# Interface mutations in a minibinder against an ArsR/SmtB family regulator

The target was a transcription factor of the ArsR/SmtB metalloregulator family, from Alteromonadales. Its site combined a largely basic helical surface with neighbouring loops.

Target sequence: MNPTEFYKNLADDIRLKSILLIAQEGELCVCELMTALAESSQPKISRHLALLKSSGLLLTRKQKQWVFYTINPDIPAWAQQVITLTLKENIDFITSNLQALDIMGARPERIASCCE

Starting 88-residue minibinder: NKIIIIIIKIKIKIYKKQKSPLEEKDMKIFEIIEELKDRVARSGDGGEKRRLRRRIAALEKIQEKLDKPMQLLRKLIKILRRELRKLQ

Predicted starting complex, target first:
């Protein structure tokens, strides 16, 4: 992954916030991201996640009927460090998104009620 | 009950087959929009920016028309999966 493509993928509020939220939480599904981002259009979130997955920034894992997105552990070390540093130094950028996710409740219950 | 389970599984497959082309079209349009946004950002010509933004707006209207049927199909599949779990 070259740096231009990396930064182009992150130069969008939905994509950057999704990456930071996933990095902070470890993994998230589409429904959790919709709630965290205050976005009612599942197709809108899904197309951004598909772009991040096709770029190699995100991976999916399937558990039963649920799909979870994680940061790809095989991205270059510099890219991982940029994500980690951005999250660490800019947590206020996603504070309201994290609060919205907390209001959803805890796993596994929030996954069963919303994802699928 | 076995017949009902088979029917539900067939309906899920049919709805997935209807949803997949819509998702494909939606993603292709999204990729074009992202490329056009890159061109807007790089352009130093106000006339070109306005033309590109008009193309983006037209494509976004097409995406909006795709959103409702995609959301409906996802909801129908979710309902059928829930019913299948009750029977298994």
């Amino acid at each position: 992954m070259n740096p231009t493509e990396f930064y182009k993928n992150l130069a969008d509020d939905i994509r950057l916030k999704s990456i930071l939220l996933i990095a902070q939480e470890g993994e998230l599904c589409v429904c959790e991201l919709m709630t965290a981002l205050a976005e009612s259009s599942q197709p809108k979130i899904s197309r951004h996640l598909a772009l991040l997955k096709s770029s190699g920034l995100l991976l999916t894992r399937k558990q039963k009927q649920w799909v979870f997105y994680t940061i790809n552990p095989d991205i270059p070390a510099w890219a991982q460090q940029v994500i980690t540093l951005t999250l660490k130094e800019n947590i206020d950028f996603i504070t309201s998104n994290l609060q919205a996710l907390d209001i959803m409740g805890a796993r596994p219950e929030r996954i069963a009620s919303c994802c699928e | 009950n076995k017949i009902i389970i088979i029917i539900i599984k067939i309906k899920i497959k049919i709805y997935k087959k209807q949803k997949s082309p819509l998702e494909e079209k939606d993603m292709k349009i999204f990729e074009i929009i992202e490329e056009l946004k890159d061109r807007v950002a790089r352009s130093g010509d106000g006339g070109e920016k306005r033309r590109l933004r008009r193309r983006i707006a037209a494509l976004e209207k097409i995406q909006e028309k795709l959103d409702k049927p995609m959301q409906l199909l996802r909801k129908l599949i979710k309902i059928l999966r829930r019913e299948l779990r009750k029977l298994q």

Binder helix 1 faced target Lys8, Arg15, Arg47, His48, Ala50 and Leu51, while helix 2 faced Ser41, Gln42, Pro43, Arg47 and the target's C-terminal end. All structures were predicted, and each outcome came from comparing computed interfaces rather than from measurement. Every trial was made from, and judged against, the best sequence so far, called the working design.

## Trial 1: F30L/D67T

Binder Phe30 lay against target Arg47, His48 and Leu51, while Asp67 hydrogen-bonded to Ser41, touched Pro43 and formed a salt bridge with Arg47. The variant greatly underperformed in silico and could not be placed reliably. Loss of the ring, the charge or both may have been responsible.

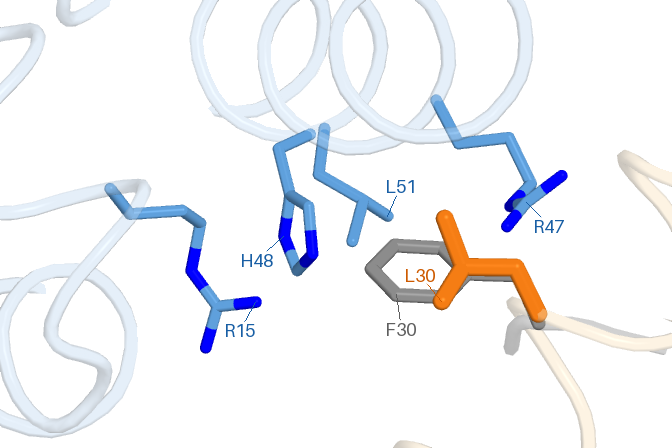
Binder mutation F30L (old side chain gray, new orange) with target Arg15, Arg47, His48 and Leu51 (blue). These views use one predicted model apiece and draw its polar contacts as dashes; a bond that most other predictions lack is treated as absent in the text.

## Trial 2: D67F/K78H

Binder Asp67 paired with target Arg47, and Lys78 hydrogen-bonded to the Cys114 backbone and touched Glu116. Replacing both led to severe underperformance in silico, with no dependable binding mode. A phenyl ring may have suited the polar surroundings of Asp67 poorly, but neither mutation was isolated.

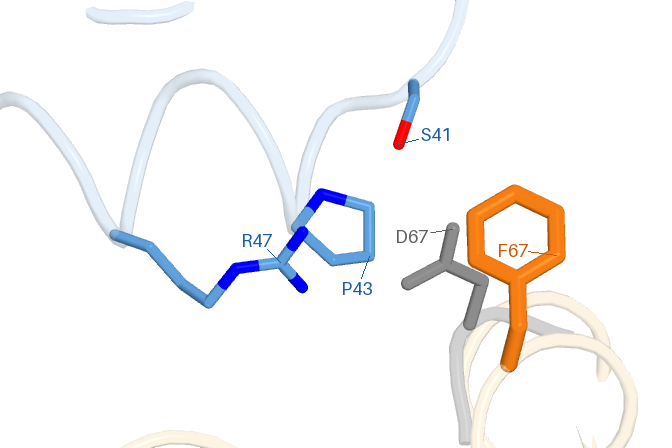
Binder mutation D67F with target Ser41, Pro43 and Arg47.

## Trial 3: M27N/E34W

Binder Met27 rested on target Arg47, Ala50 and Leu51, and Glu34 formed a salt bridge with Arg15. This pair underperformed in silico. Its placement was uncertain, possibly because it gave up both a nonpolar side chain and a complementary charge.

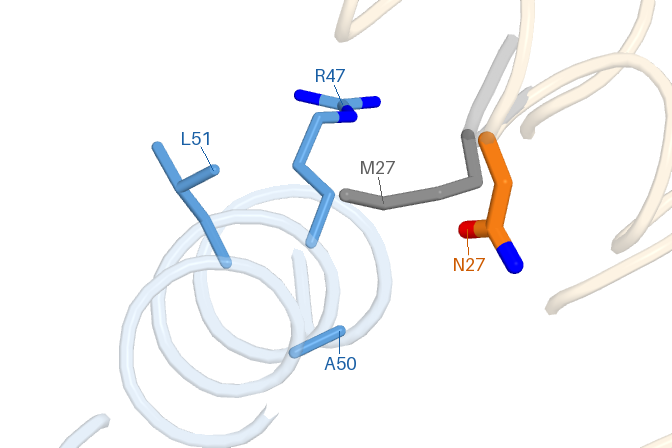
Binder mutation M27N, laid onto the working design's pose, with target Arg47, Ala50 and Leu51.

## Trial 4: E34D

Binder Glu34, the partner of target Arg15, was shortened by one methylene. The variant performed comparably in silico and was not kept. Asp34 retained the salt bridge but lay near the like-charged target Asp12. The binder shifted, pairing its Glu35 with target Lys8 while losing hydrogen bonds to Ser41 and Gln42 and its Met70 contact with Pro43. These changes may have offset one another.

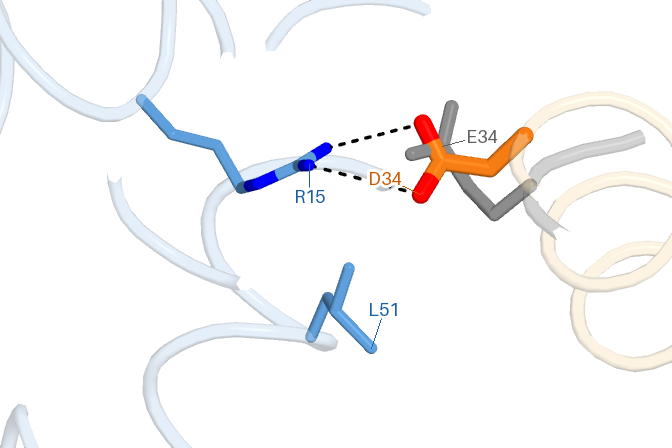
Binder mutation E34D with target Arg15 and Leu51.

## Trial 5: F30W/K78R

Binder Phe30 covered target Arg47, His48 and Leu51, while Lys78 reached Cys114 and Glu116. In silico, the double mutant underperformed by a wide margin. No reliable arrangement emerged. The indole may have been too bulky, although K78R could also have contributed.

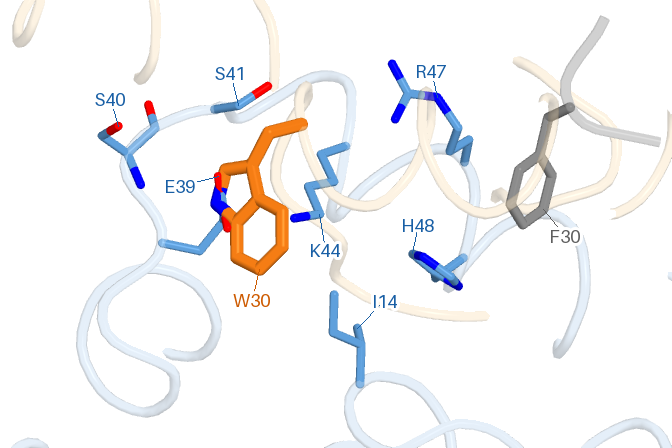
Binder mutation F30W, overlaid on the working design's pose, with target residues including Lys44, Arg47 and His48.

## Trial 6: E34D/Q63H

Binder Glu34 paired with target Arg15, whereas Gln63 only grazed Arg47. The combination strongly underperformed in silico, and its contacts could not be assigned. Because E34D alone had been tolerated, His63 or its pairing with Asp34 was the likelier cause.

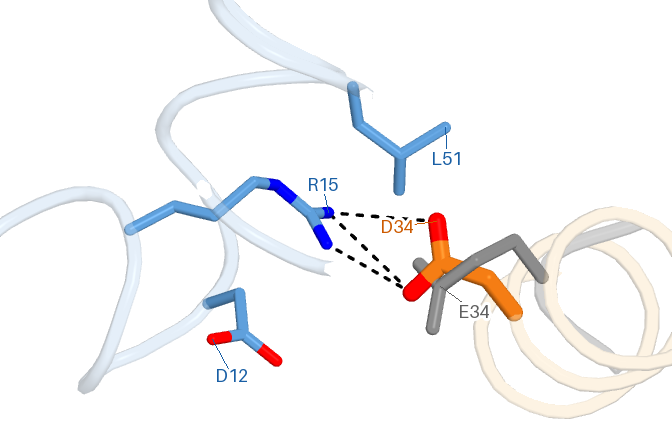
Binder mutation E34D with target Asp12, Arg15 and Leu51.

## Trial 7: Q63M/D67N

Binder Gln63 lay at the edge of target Arg47, and Asp67 engaged Ser41, Pro43 and Arg47. Performance in silico was essentially unchanged, so the working design stood. Met63 packed against Arg47, while Asn67 lost the salt bridge and only brushed Ser41 and Pro43. The added packing may have compensated for the missing charge.

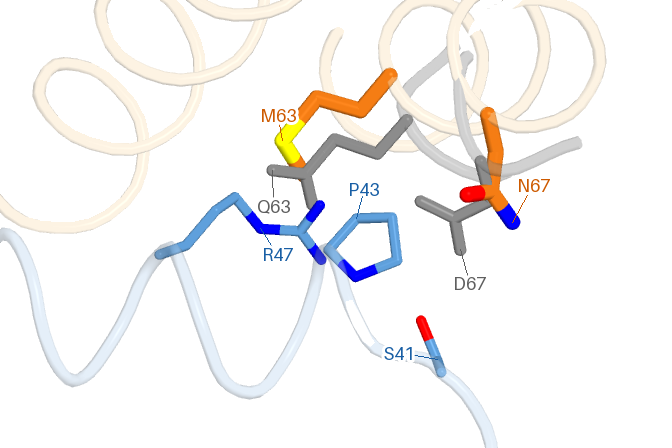
Binder mutations Q63M/D67N with target Ser41, Pro43 and Arg47.

## Trial 8: D26F/E34K

Binder Asp26 and Glu34 formed salt bridges with target Arg47 and Arg15, respectively. The mutant underperformed heavily in silico and had no well-defined position. Removing two acids and adding a lysine probably matched this basic surface poorly.

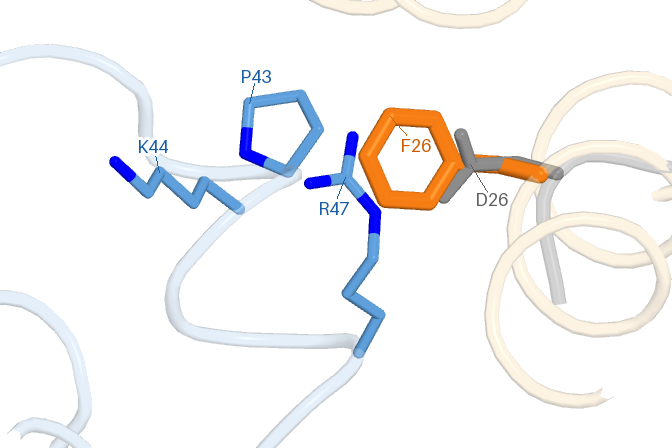
Binder mutation D26F, laid onto the working design's pose, with target Pro43, Lys44 and Arg47.

## Trial 9: D38P/Q63V

Binder Asp38 paired with target Lys8, and Gln63 made marginal contact with Arg47. Substantial underperformance in silico followed, without a trustworthy model of the complex. Proline and β-branched valine both tend to destabilize helices, which offered one possible explanation.

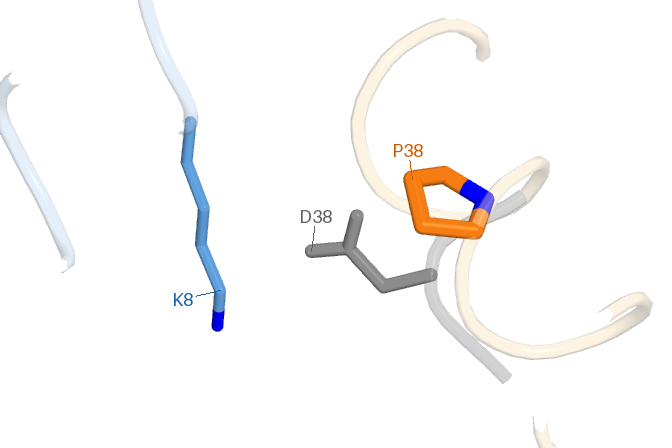
Binder mutation D38P, overlaid on the working design's pose, with target Lys8.

## Trial 10: Q63I/R74I

Binder Gln63 skimmed target Arg47, while Arg74 lay against Gln42 and hydrogen-bonded to it. With isoleucine at both positions, the design greatly underperformed in silico. Its placement was too uncertain for contacts to explain why.

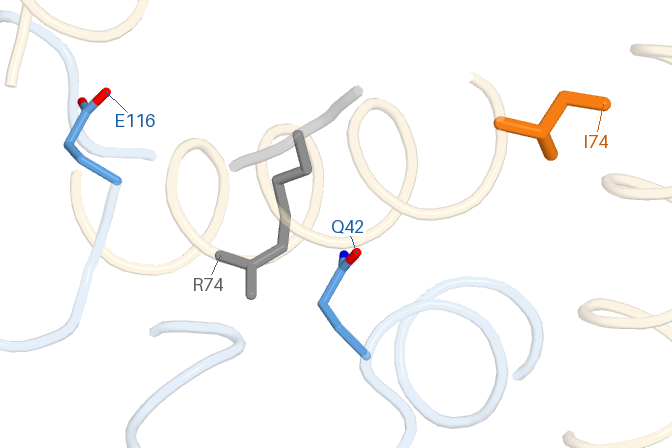
Binder mutation R74I, laid onto the working design's pose, with target Gln42 and Glu116.

## Trial 11: F30Y/Q71H

Binder Phe30 contacted target Arg47, His48 and Leu51, and Gln71 rested on Pro43. This variant underperformed severely in silico, leaving the binding mode unresolved. Burying a tyrosine hydroxyl or fitting an imidazole against Pro43 might have been costly.

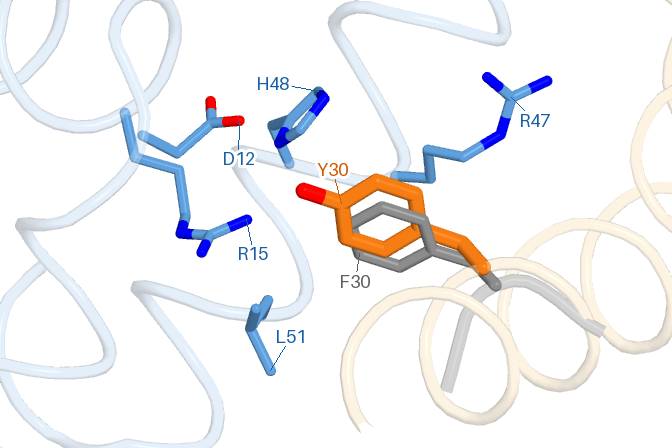
Binder mutation F30Y, overlaid on the working design's pose, with target Asp12, Arg15, Arg47, His48 and Leu51.

## Trial 12: K78R/R81K

Binder Lys78 contacted target Cys114 and Glu116, while Arg81 scarcely reached Glu116. The exchange roughly matched the working design in silico and was not retained. Arg78 only grazed target Gln42, Cys115 and Glu116, and Lys81 made no consistent contact. Binder Met27 also lost its contact with Arg47, and Arg74 its hydrogen bond to Gln42, suggesting that these interactions mattered little.

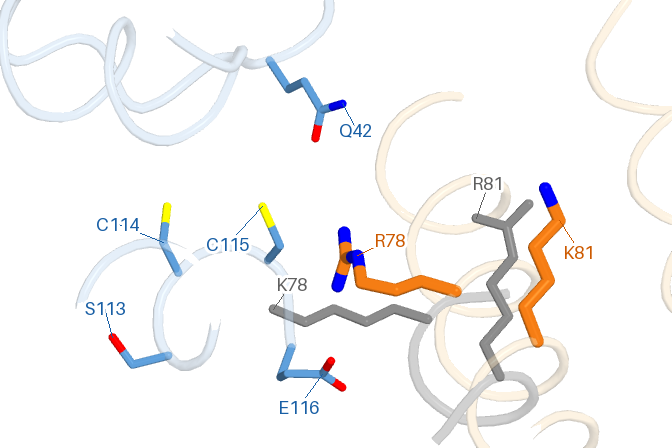
Binder mutations K78R/R81K with target Gln42, Ser113, Cys114, Cys115 and Glu116.

## Trial 13: R74I

Binder Arg74, which touched and hydrogen-bonded to target Gln42, was replaced alone. The mutant greatly outperformed the working design in silico and took its place. Ile74 packed against both Gln42 and Pro43, and binder Gln71 gained contact with target Ser41. A compact hydrophobic side chain probably suited the proline ring better than a long, charged one. The result implicated Q63I, alone or in combination, in trial 10.

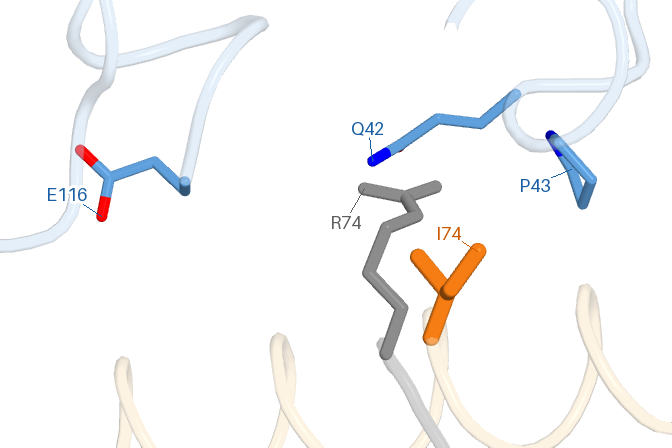
Binder mutation R74I with target Gln42, Pro43 and Glu116.

## Trial 14: D38G

This mutation removed the side chain of binder Asp38, the partner of target Lys8. It made little difference in silico and was not carried forward. Gly38 had no persistent target contact, and binder Glu34 no longer sat close to target Asp12. Either the salt bridge contributed little or reduced repulsion balanced its loss.

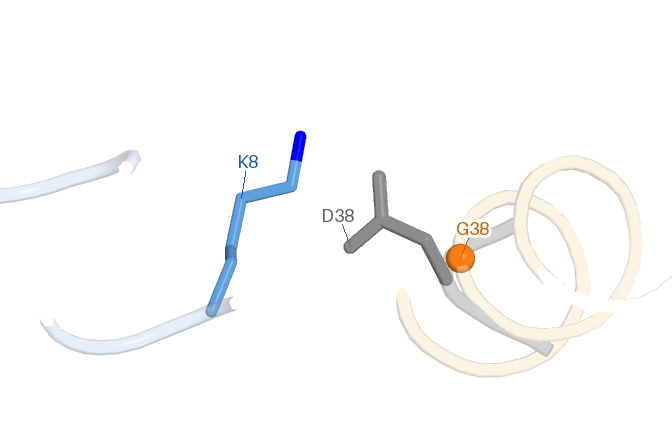
Binder mutation D38G with target Lys8.

## Trial 15: E31L/Q63L

Binder Glu31 had no stable target contact, while Gln63 by now lay against target Arg47 and hydrogen-bonded to it. The two leucines together outperformed the working design in silico, and both were kept. Leu31 only brushed target Leu51, as Leu63 did Arg47, so contacts did not readily explain the gain. Leucine's strong helical preference may have helped.

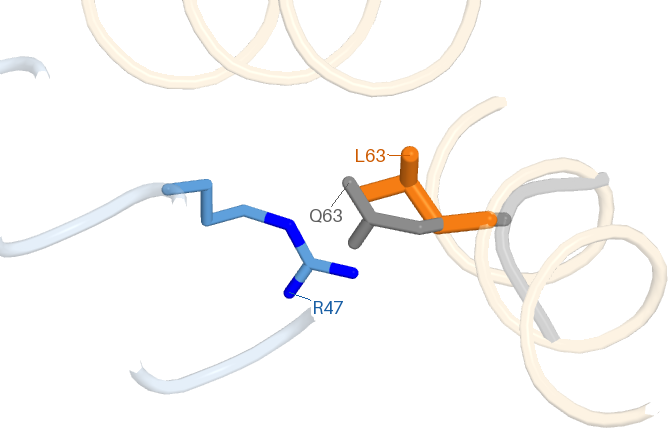
Binder mutation Q63L with target Arg47.

## Trial 16: E34R/M70L

Binder Glu34 paired with target Arg15, and Met70 rested on Pro43. In silico, the variant underperformed. Arg34 hydrogen-bonded to target Asn9 and touched Leu51, but brought positive charge near Arg15. Leu70 still contacted Pro43, while binder Gln71 traded its Ser41 contact for a hydrogen bond to the Gln42 backbone. Charge repulsion was a plausible cause, although M70L was not tested separately.

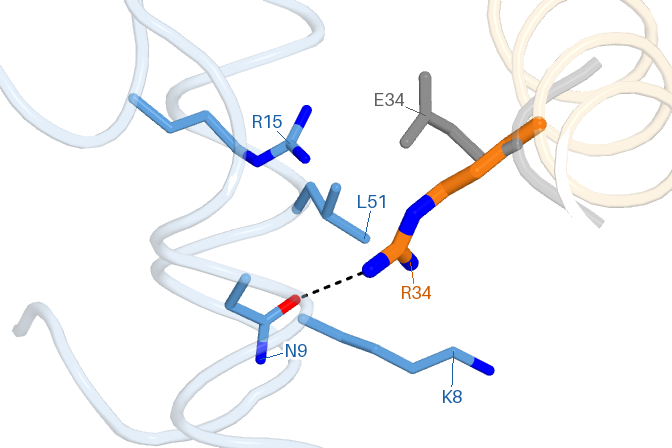
Binder mutation E34R with target Lys8, Asn9, Arg15 and Leu51.

## Trial 17: D26S/Q71N

Binder Asp26 formed a salt bridge with target Arg47, and Gln71 lay against Ser41 and Pro43. This variant outperformed the working design in silico and was adopted. Ser26 packed against Arg47, as binder Leu63 now did too. Asn71 kept the Pro43 contact and hydrogen-bonded to Ser41 and the Gln42 backbone. The shorter amide may have fitted these polar groups better, but the gain could be assigned only to the pair.

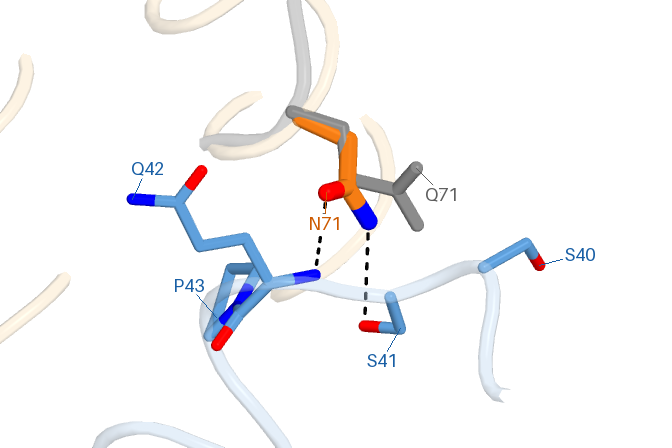
Binder mutation Q71N with target Ser40, Ser41, Gln42 and Pro43.

## Combined design: D26S/E31L/Q63L/Q71N/R74I

The best design overall carried these five mutations. It greatly outperformed the starting design in silico, and its interface was predicted with confidence.

Final sequence: NKIIIIIIKIKIKIYKKQKSPLEEKSMKIFLIIEELKDRVARSGDGGEKRRLRRRIAALEKILEKLDKPMNLLIKLIKILRRELRKLQ

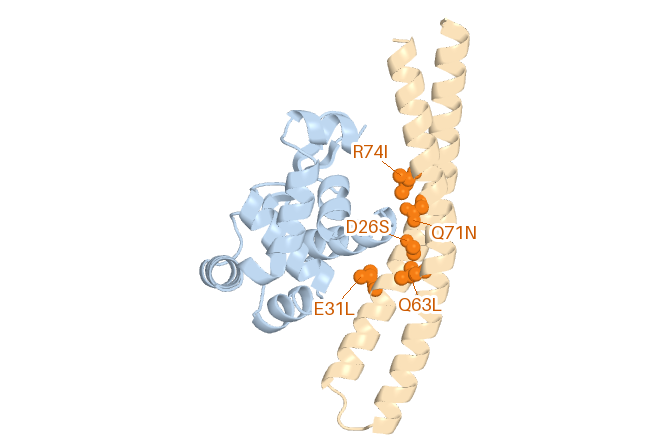
The final complex, with the target pale blue, the binder pale orange and side chains differing from the start as orange spheres.

## What the predictions favored

On binder helix 2, the predictions most clearly favored a compact hydrophobic residue, Ile74, against target Gln42 and Pro43. Nearby, binder Met70 also covered Pro43, and the short amide of Asn71 supplied hydrogen bonds. Binder Ser26, Met27, Leu63 and Asp67 surrounded target Arg47, where individual salt bridges appeared replaceable alongside other mutations. Variants with leucine or methionine at binder position 63 fared better than those with histidine, valine or isoleucine, though each carried a second mutation.

On helix 1, the favored design retained nonpolar Met27 against target Ala50, aromatic Phe30 against Arg47, His48 and Leu51, and an acid at position 34 opposite Arg15. At the edges, binder Asp38 paired with target Lys8, and binder Lys78 and Arg85 met target Glu116, although positions 38 and 78 each tolerated a substitution.

With the caveat that the evidence came from paired mutations, the predictions argued against replacing binder Phe30, placing a basic or bulky residue at position 34, using a β-branched residue at 63, or introducing proline into helix 1.